The problem at this site is how to cover a stretch of nonpolar side chains while satisfying the acids, hydroxyls and exposed backbone around it. Burying the nonpolar surface is generally favorable, but any polar group buried along with it gives up water and needs a new partner. The target is a helix-turn-helix transcriptional regulator from Actinomycetota, and the binder is a three-helix miniprotein of 65 residues.

Target sequence: MPRRSAADREPGPPEPGPAEASPGIEHALGLHIAERIREYRQQLGMSGSQLAIASGLSKGMLSKLENGQVSPSLATLVRLSGALQVPVTAFFRGLDEERDVLFVKAGQGMDISARSSRRKAHRYQLLGSMRGPNKRMEPVLVTLHARSEVFPLYQHAGTELIYVLSGEMVYGVGGSEYTMEAGDTLQFDGEVSHGPRRLVSLPTMFLSIKAFGGTQA

Starting binder: MDMIDNLFEIYYELAKSDDITTEELEQLERIAVYLYRNSPGLSESSRRRYRRVRRIIRRRLRERR

Here is the predicted structure of the unmutated complex.
Amino acid sequence: MPRRSAADREPGPPEPGPAEASPGIEHALGLHIAERIREYRQQLGMSGSQLAIASGLSKGMLSKLENGQVSPSLATLVRLSGALQVPVTAFFRGLDEERDVLFVKAGQGMDISARSSRRKAHRYQLLGSMRGPNKRMEPVLVTLHARSEVFPLYQHAGTELIYVLSGEMVYGVGGSEYTMEAGDTLQFDGEVSHGPRRLVSLPTMFLSIKAFGGTQA
Amino acid sequence: MDMIDNLFEIYYELAKSDDITTEELEQLERIAVYLYRNSPGLSESSRRRYRRVRRIIRRRLRERR
Repeated sequence: MPRRSAADREPGPPEPGPAEASPGIEHALGLHIAERIREYRQQLGMSGSQLAIASGLSKGMLSKLENGQVSPSLATLVRLSGALQVPVTAFFRGLDEERDVLFVKAGQGMDISARSSRRKAHRYQLLGSMRGPNKRMEPVLVTLHARSEVFPLYQHAGTELIYVLSGEMVYGVGGSEYTMEAGDTLQFDGEVSHGPRRLVSLPTMFLSIKAFGGTQA
Repeated sequence: MDMIDNLFEIYYELAKSDDITTEELEQLERIAVYLYRNSPGLSESSRRRYRRVRRIIRRRLRERR
């Protein structure tokens, strides 16, 4: 139970406190390894108890490791790698990535409409895309200005969220259709064929967010 | 032992392993450099550990070419 003060949860604008307020790289390292252990355990559907048995670690030791409270030895990491079926180096995956911050002002999204696959009346604006192996999300603002007789069918890796900002449309996923108006949401497996089917009122604007799951090591 | 020092010791042992892949050696190098760059208060002992890790990784990478 650390001696960290309430100042460690300080609100936004104040200047940083004394040097002790910064957790530093040591803290980030411990939490990173803990997160990788939990991630790989959960990907295999293992409980903490099951992992403790499979790795030969006590439940208490595993709990401390998963909370970043202890520094694992190489021997401990080897036991975990065997139980989790990942190489030892997987526990360090992504540690060297800098946190990216992407700020995009309204109207300044990158136009990603493919010239060969999009009509002038349909705009697709990427609202930022982080680079690196931990890229998890691609938000796109879609603006449909004119009715069309034919809409493309889309398929992508990952899960997609649609949030309607204005207008009304019928959106299809597989063999199902959904009438969506401002404020409605729809989430689906992006590998299922999907896309707008009809535009009921114009312009129709919606946010399309593709979310990608983690990869196995 | 500090977590950074522990990591450098682990990296040294991993870089010596006959089973380590080139991709893994490159990952270890990137992370070791990142930690060194972002830890301005490293002790002399920690810096020696870092340099030892860098030397063995560079040697093992040269052997792979």

Every structure and outcome here is a computed prediction, with nothing measured in the lab.

At the start, the binder's first helix lies across target Leu29, Leu74, Val88 and Phe92, with hydrogen bonds to Glu26, Ser71 and the backbone of Pro72. Its second helix meets target Ile25, Thr89, Phe92, Leu95 and Asp96. Each trial edits the best design so far and is compared with it.

Trial 1 changes binder Glu13 to Tyr, in the first helix, and predicted binding is much weaker. The glutamate packs against target Leu74, whereas with tyrosine the binder cannot be placed with confidence. A ring looks like a reasonable neighbor for leucine, but it may be too bulky here, or the carboxylate may matter in a way the contacts do not show.

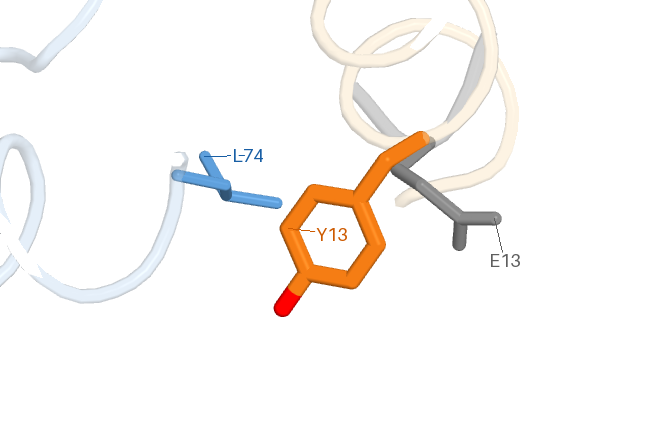
Binder Glu13 to Tyr near target Leu74, with the variant overlaid on the earlier pose, the old side chain gray, the new one orange and target residues blue. Here and below, any dashes link polar atoms that lie close in one sampled model; a bond that most other predictions lack is treated as absent in the text.

Trial 2 takes binder Gln27 to His, in the second helix, and the predicted effect is negative. Glutamine hydrogen bonds to the backbone of target Thr89, and the variant has no reliable placement. The stiffer imidazole perhaps neither reproduces that bond nor offers useful packing in exchange.

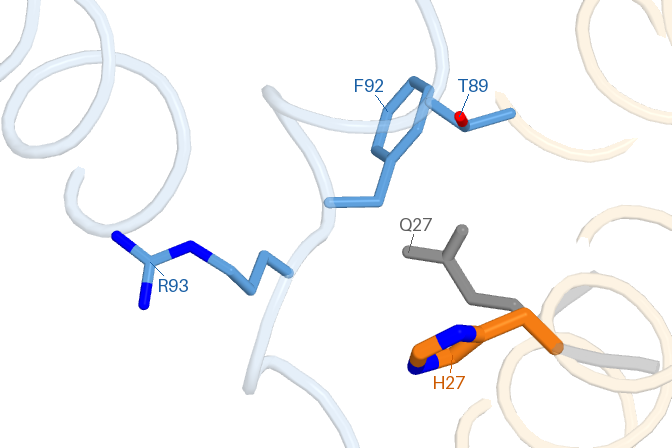
Binder Gln27 to His, overlaid on the earlier pose, with target Thr89, Phe92 and Arg93.

In trial 3, binder Ser39 to Tyr gives a much poorer predicted binder. This serine, in the loop after the second helix, only grazes target Ile25, yet replacing it leaves the whole complex uncertain. So slight a contact does not explain the loss, though a large ring could disturb the loop.

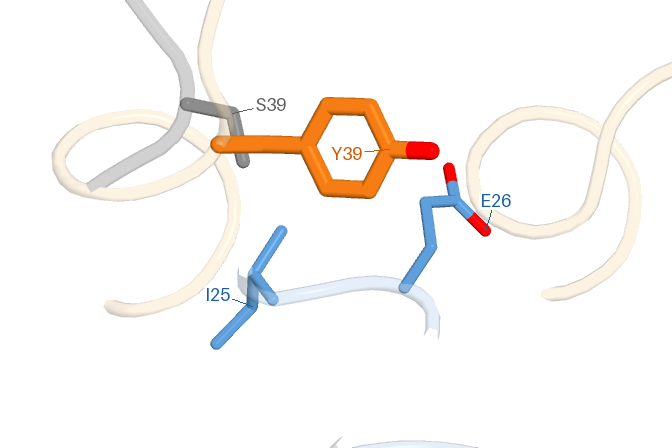
Binder Ser39 to Tyr, overlaid on the earlier pose, with target Ile25 and Glu26.

Trial 4 changes binder Arg30 to Met, and the predicted effect is strongly negative. From the second helix, arginine forms a salt bridge with target Asp96. Methionine is also long and flexible but carries no charge, and no dependable pose emerges. The charge pair probably helps hold this helix in position.

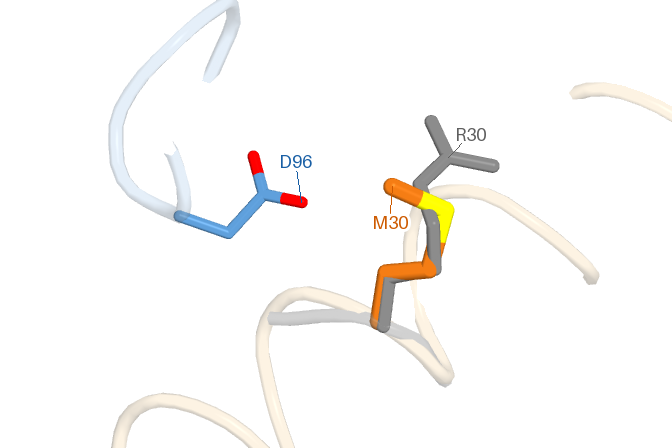
Binder Arg30 to Met, overlaid on the earlier pose, with target Asp96.

Trial 5 changes binder Gln27 to Leu, and predicted binding is stronger. The hydrogen bond to the backbone of target Thr89 gives way to packing against that residue. Binder Leu28 now reaches Thr89 too, while binder Leu35 leaves target Ile25. Taken with the histidine result, this suggests that aliphatic packing suits the spot better than a polar contact, which carries a desolvation cost. Leu27 is carried forward.

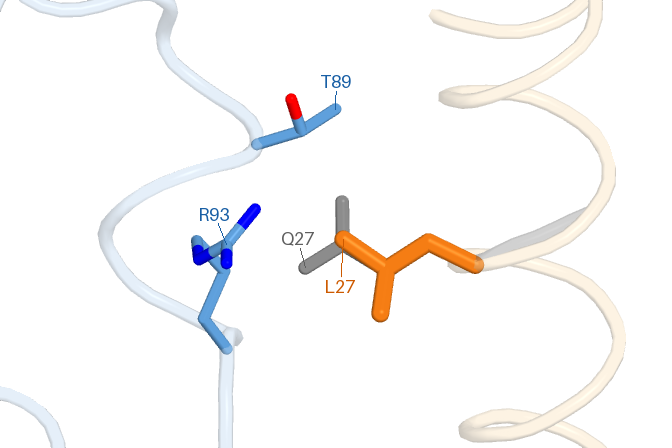
Binder Gln27 to Leu with target Thr89 and Arg93, the old binder overlaid on the new pose.

In trial 6, binder Ile10 to Val makes predicted binding much weaker. Both side chains reach from the first helix to target Leu74 and Phe92, although the variant loses the hydrogen bond between the backbone of binder Ile4 and target Glu26. Valine is one carbon smaller, so it plausibly touches the same partners while filling the space between them less well.

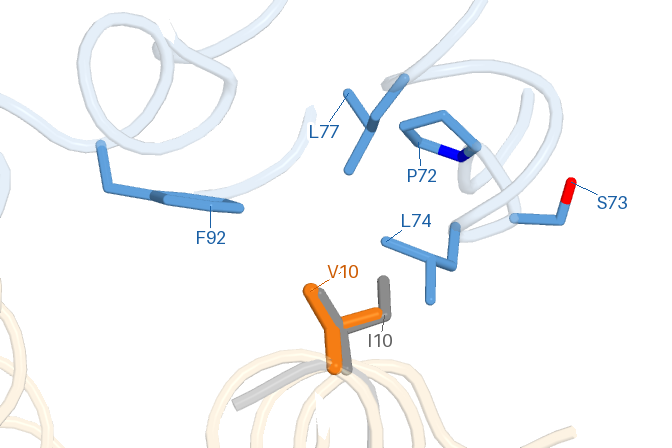
Binder Ile10 to Val among target Pro72, Ser73, Leu74, Leu77 and Phe92.

Trial 7 takes binder Glu13 to Met and yields a far poorer predicted binder. Where glutamate rests against target Leu74, methionine leaves the docking uncertain. Since a flexible nonpolar chain fares badly just as tyrosine does, bulk alone is an unlikely cause. Both edits remove a negative charge, but the contacts reveal no target partner for it.

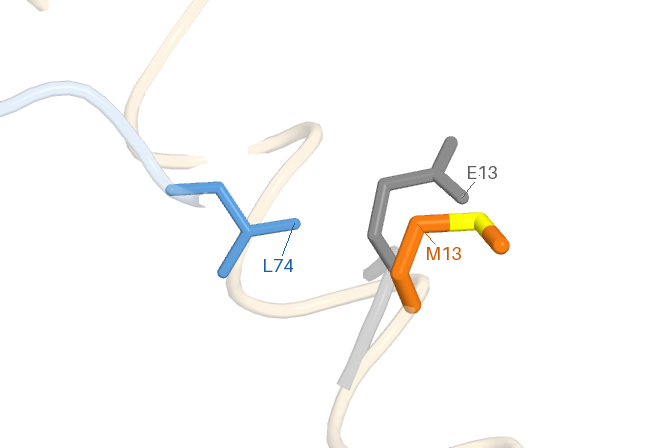
Binder Glu13 to Met beside target Leu74.

Trial 8 changes binder Met3 to His, at the start of the first helix, with a large negative predicted effect. Methionine lies against target Leu29, Ser71 and Pro72 while its backbone hydrogen bonds to Glu26. The variant cannot be positioned reliably, perhaps because a short polar ring is a poor substitute for a pliable nonpolar chain among those residues.

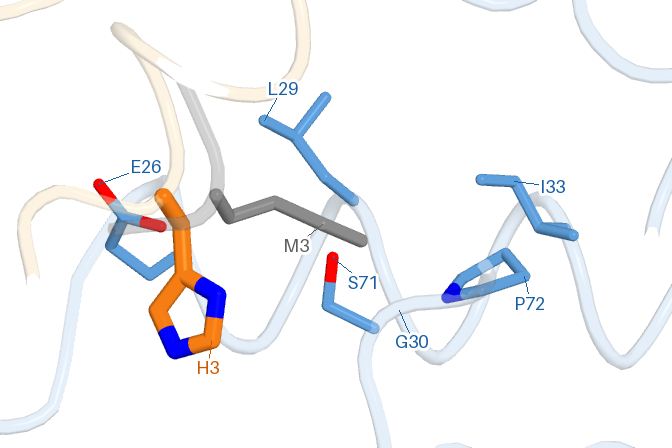
Binder Met3 to His, overlaid on the earlier pose, with target Glu26, Leu29, Gly30, Ile33, Ser71 and Pro72.

In trial 9, binder Tyr11 to Phe gives a better predicted binder. Either ring extends from the first helix to target Phe92, so the likely gain is shedding a hydroxyl that is costly to bury. The backbone bond from binder Ile4 to target Glu26 disappears here too, which argues against its loss being the whole explanation for trial 6. Phe11 joins Leu27 in the best design so far.

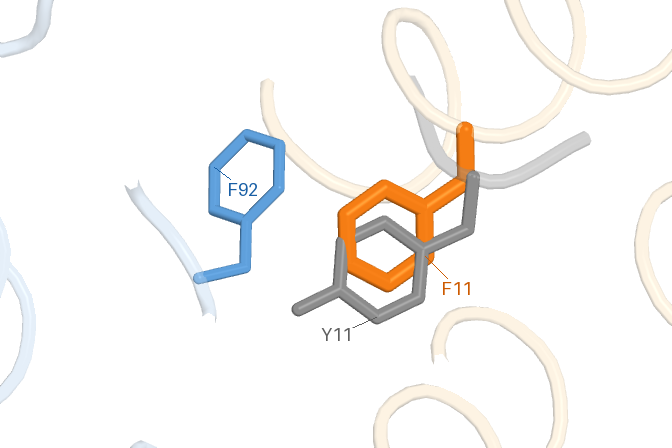
Binder Tyr11 to Phe beside target Phe92.

Trial 10 combines binder Asp2 to Ser with Tyr34 to Lys, and the predicted effect is positive. Near the binder's amino terminus, Asp2 presses a negative charge against target Glu26, whereas neutral serine only brushes it. In the second helix, Tyr34 packs against target Leu95 and Asp96, and lysine instead hydrogen bonds to the backbone of Leu95 and Glu97.

The binder also shifts. Its Ile4 regains the backbone bond to target Glu26, its Met3 stops packing against that glutamate, and its Leu27 moves from target Thr89 to Asp96. Relief of repulsion and a positive charge beside an acidic loop are both plausible benefits, but neither edit is tested alone. Both are carried forward.

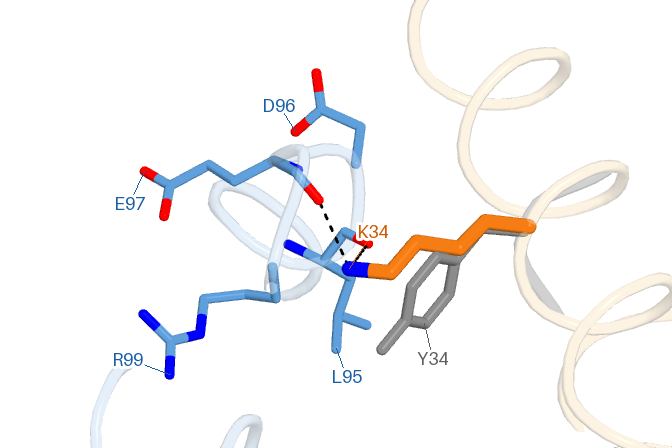
Binder Tyr34 to Lys with target Leu95, Asp96, Glu97 and Arg99, the old binder overlaid on the new pose.

Trial 11 changes binder Leu7 to Phe, in the first helix, and predicted binding is weaker. The ring keeps leucine's contacts with target Leu29 and Phe92 and adds Ile33. As the binder moves, its Ile10 reaches target Leu77, and its Met3 gains packing with target Glu26 but leaves Leu29 and Pro72. The larger side chain seems to win its extra contact by displacing a well-seated neighbor.

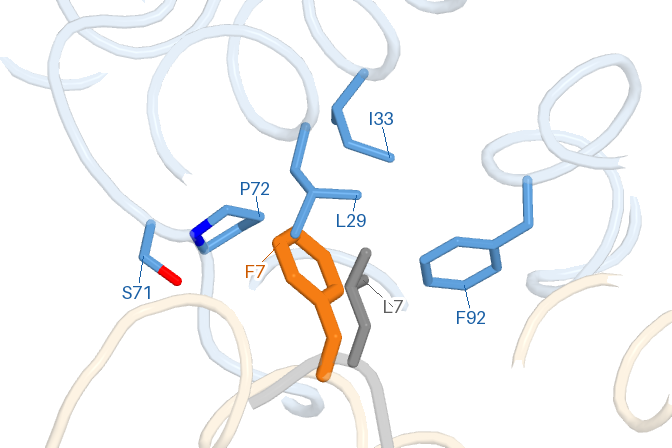
Binder Leu7 to Phe among target Leu29, Ile33, Ser71, Pro72 and Phe92.

Trial 12 pairs binder Met3 to Trp with Arg51 to Asn, and the result is a poorer predicted binder. Tryptophan retains target Leu29, Ser71 and Pro72, loses Ile33, and adds packing with Glu26, Gly30 and Val70. In the altered pose, binder positions 3 and 4 lose their backbone bonds to Glu26, and binder Leu28 leaves target Thr89. Position 51, in the third helix, has no consistent target contact either way. Crowding by the indole is the natural suspicion, though the two edits cannot be separated.

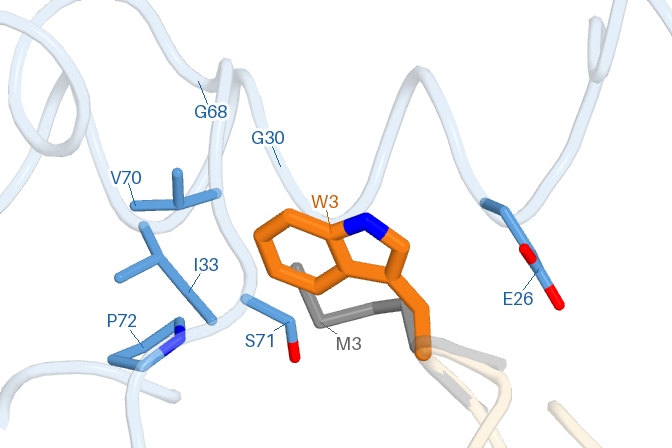
Binder Met3 to Trp with target Glu26, Gly30, Ile33, Gly68, Val70, Ser71 and Pro72.

In trial 13, binder Leu42 to Lys leaves predicted binding about the same. The pose moves, but neither side chain at this loop position holds a contact with the target, so the new charge presumably stays in water. The edit is not kept.

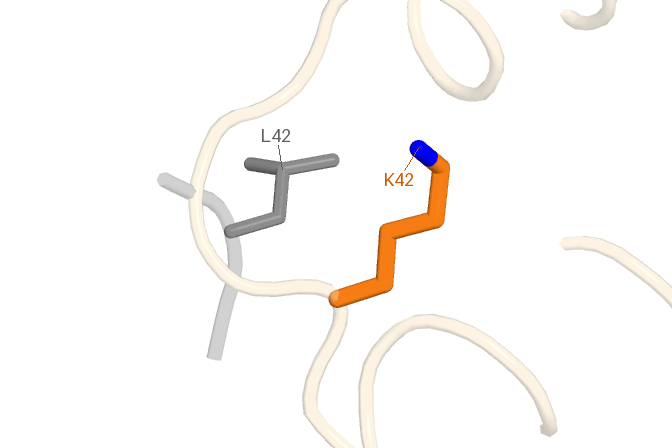
Binder Leu42 to Lys, with no target residue near enough to draw.

Trial 14 takes binder Pro40 to Ser, in the same loop, and the predicted effect is roughly neutral. Proline skims target Pro14, while serine has no lasting contact in the shifted pose. Neither that touch nor proline's rigidity appears important, and the best design so far stands.

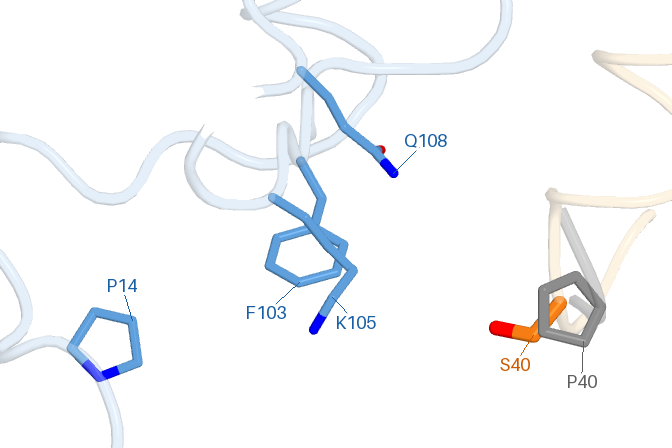
Binder Pro40 to Ser with target Pro14, Phe103, Lys105 and Gln108.

Trial 15 changes binder Ile10 to Tyr and Phe11 to Tyr, and predicted binding is far weaker. Beforehand both residues touch target Phe92, and Ile10 also meets Leu74. Afterward there is no trustworthy arrangement of the complex. Trial 9 suggests that restoring Tyr11 costs something, and a large phenol may not fit at position 10, but the share of each is unknown.

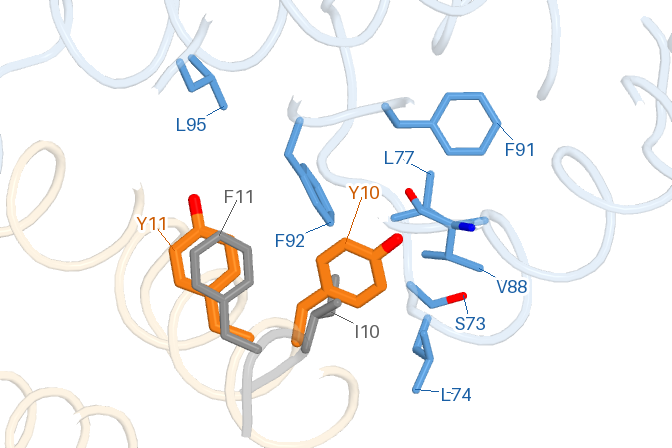
Binder Ile10 to Tyr and Phe11 to Tyr, overlaid on the earlier pose, with target Ser73, Leu74, Leu77, Val88, Phe91, Phe92 and Leu95.

In trial 16, binder Leu14 to Ala has a strongly negative predicted effect. Leucine, late in the first helix, spans target Leu74 and Val88. Alanine keeps neither contact and the binder shifts, probably because a methyl group is too short to cover this end of the nonpolar surface.

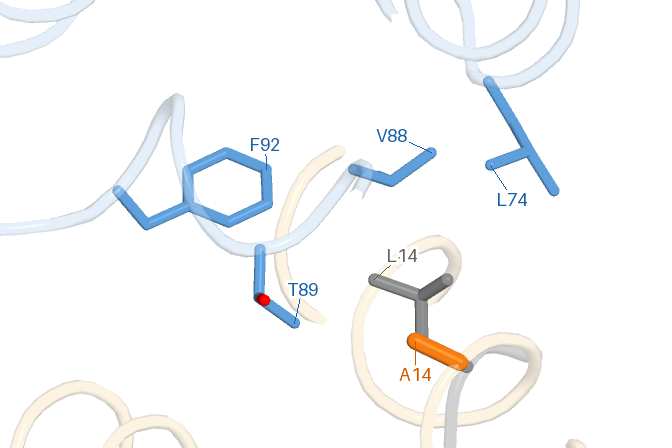
Binder Leu14 to Ala with target Leu74, Val88, Thr89 and Phe92.

Trial 17 changes binder Arg47 to Met, and predicted binding is essentially unchanged. Although the pose moves, neither residue engages the target consistently from this place in the third helix. The same substitution is costly at position 30, presumably because that arginine has an acidic partner. Arg47 stays.

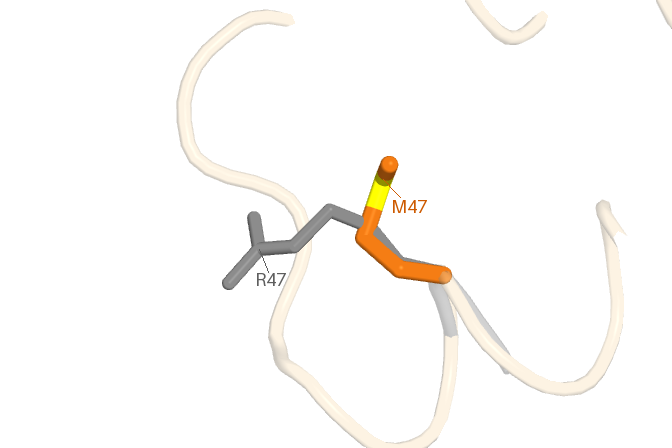
Binder Arg47 to Met, the old binder overlaid on the new pose, with no target residue near enough to draw.

Trial 18 takes binder Arg48 to Ala and gives a comparable predicted binder. Neither side chain makes a persistent target contact, which fits a third helix that contributes little directly to the interface. The edit is not carried forward.

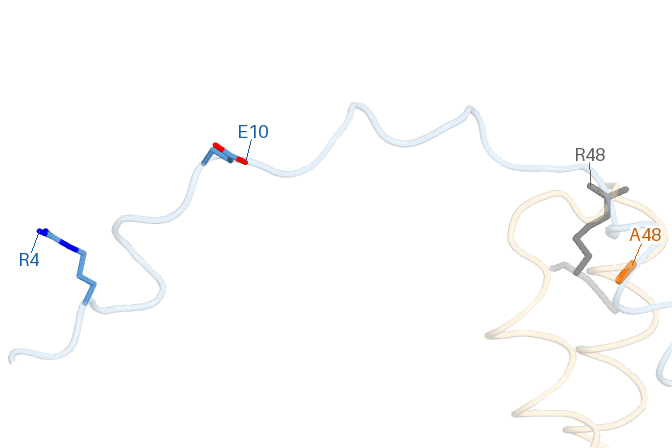
Binder Arg48 to Ala with target Arg4 and Glu10.

The best design overall comes from trial 10 and carries Asp2 to Ser, Tyr11 to Phe, Gln27 to Leu and Tyr34 to Lys. Its predicted binding is much stronger than that of the starting design, and its interface is modelled with confidence.

Final binder: MSMIDNLFEIFYELAKSDDITTEELELLERIAVKLYRNSPGLSESSRRRYRRVRRIIRRRLRERR

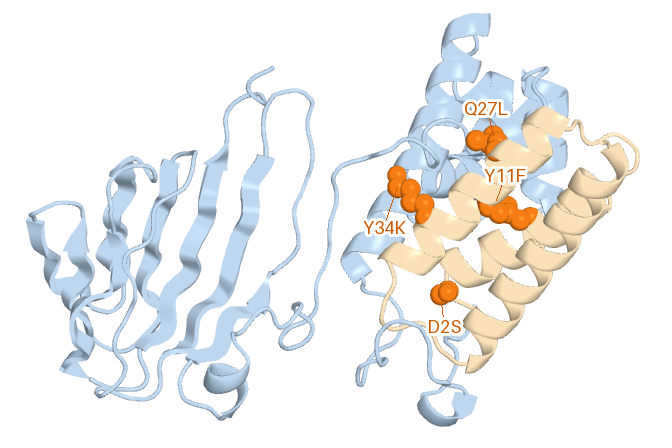
The whole final complex, with the target pale blue, the binder pale orange and the side chains that differ from the start as orange spheres.

Against this target, the predictions favor a first helix with closely sized nonpolar side chains. Binder Met3 fits among target Leu29, Ile33, Ser71 and Pro72, binder Leu7, Ile10 and Phe11 gather around target Phe92, and binder Leu14 covers target Leu74 and Val88. Binder Glu13, beside Leu74, is preferred to both of the less polar residues tried. On the second helix, leucine is favored at position 27, and binder Leu28 and Ile31 add packing, though neither is varied.

Around that core, the predictions favor partners for the target's polar groups. Binder Arg30 pairs with target Asp96, and the backbone at binder positions 3 and 4 bonds to target Glu26. A neutral Ser2 near that glutamate and a Lys34 reaching the backbone of target Leu95 and Glu97 are favored as a pair. Binder Asn6 bonds to target Ser71 and Pro72, and binder Glu24 to target Thr89, but their importance is untested. Binder positions 40, 42, 47 and 48 tolerate the edits tried, without gain.

The predictions argue against shrinking binder Ile10 or Leu14, removing the charge at 13 or 30, and putting histidine at 3 or 27, phenylalanine at 7 or tyrosine at 39. Large aromatics at 3 and 10 are also suspect, on the evidence of paired edits. What they favor is nonpolar side chains that fit the core without crowding it, bordered by charges and hydrogen bond donors that complement the acidic rim.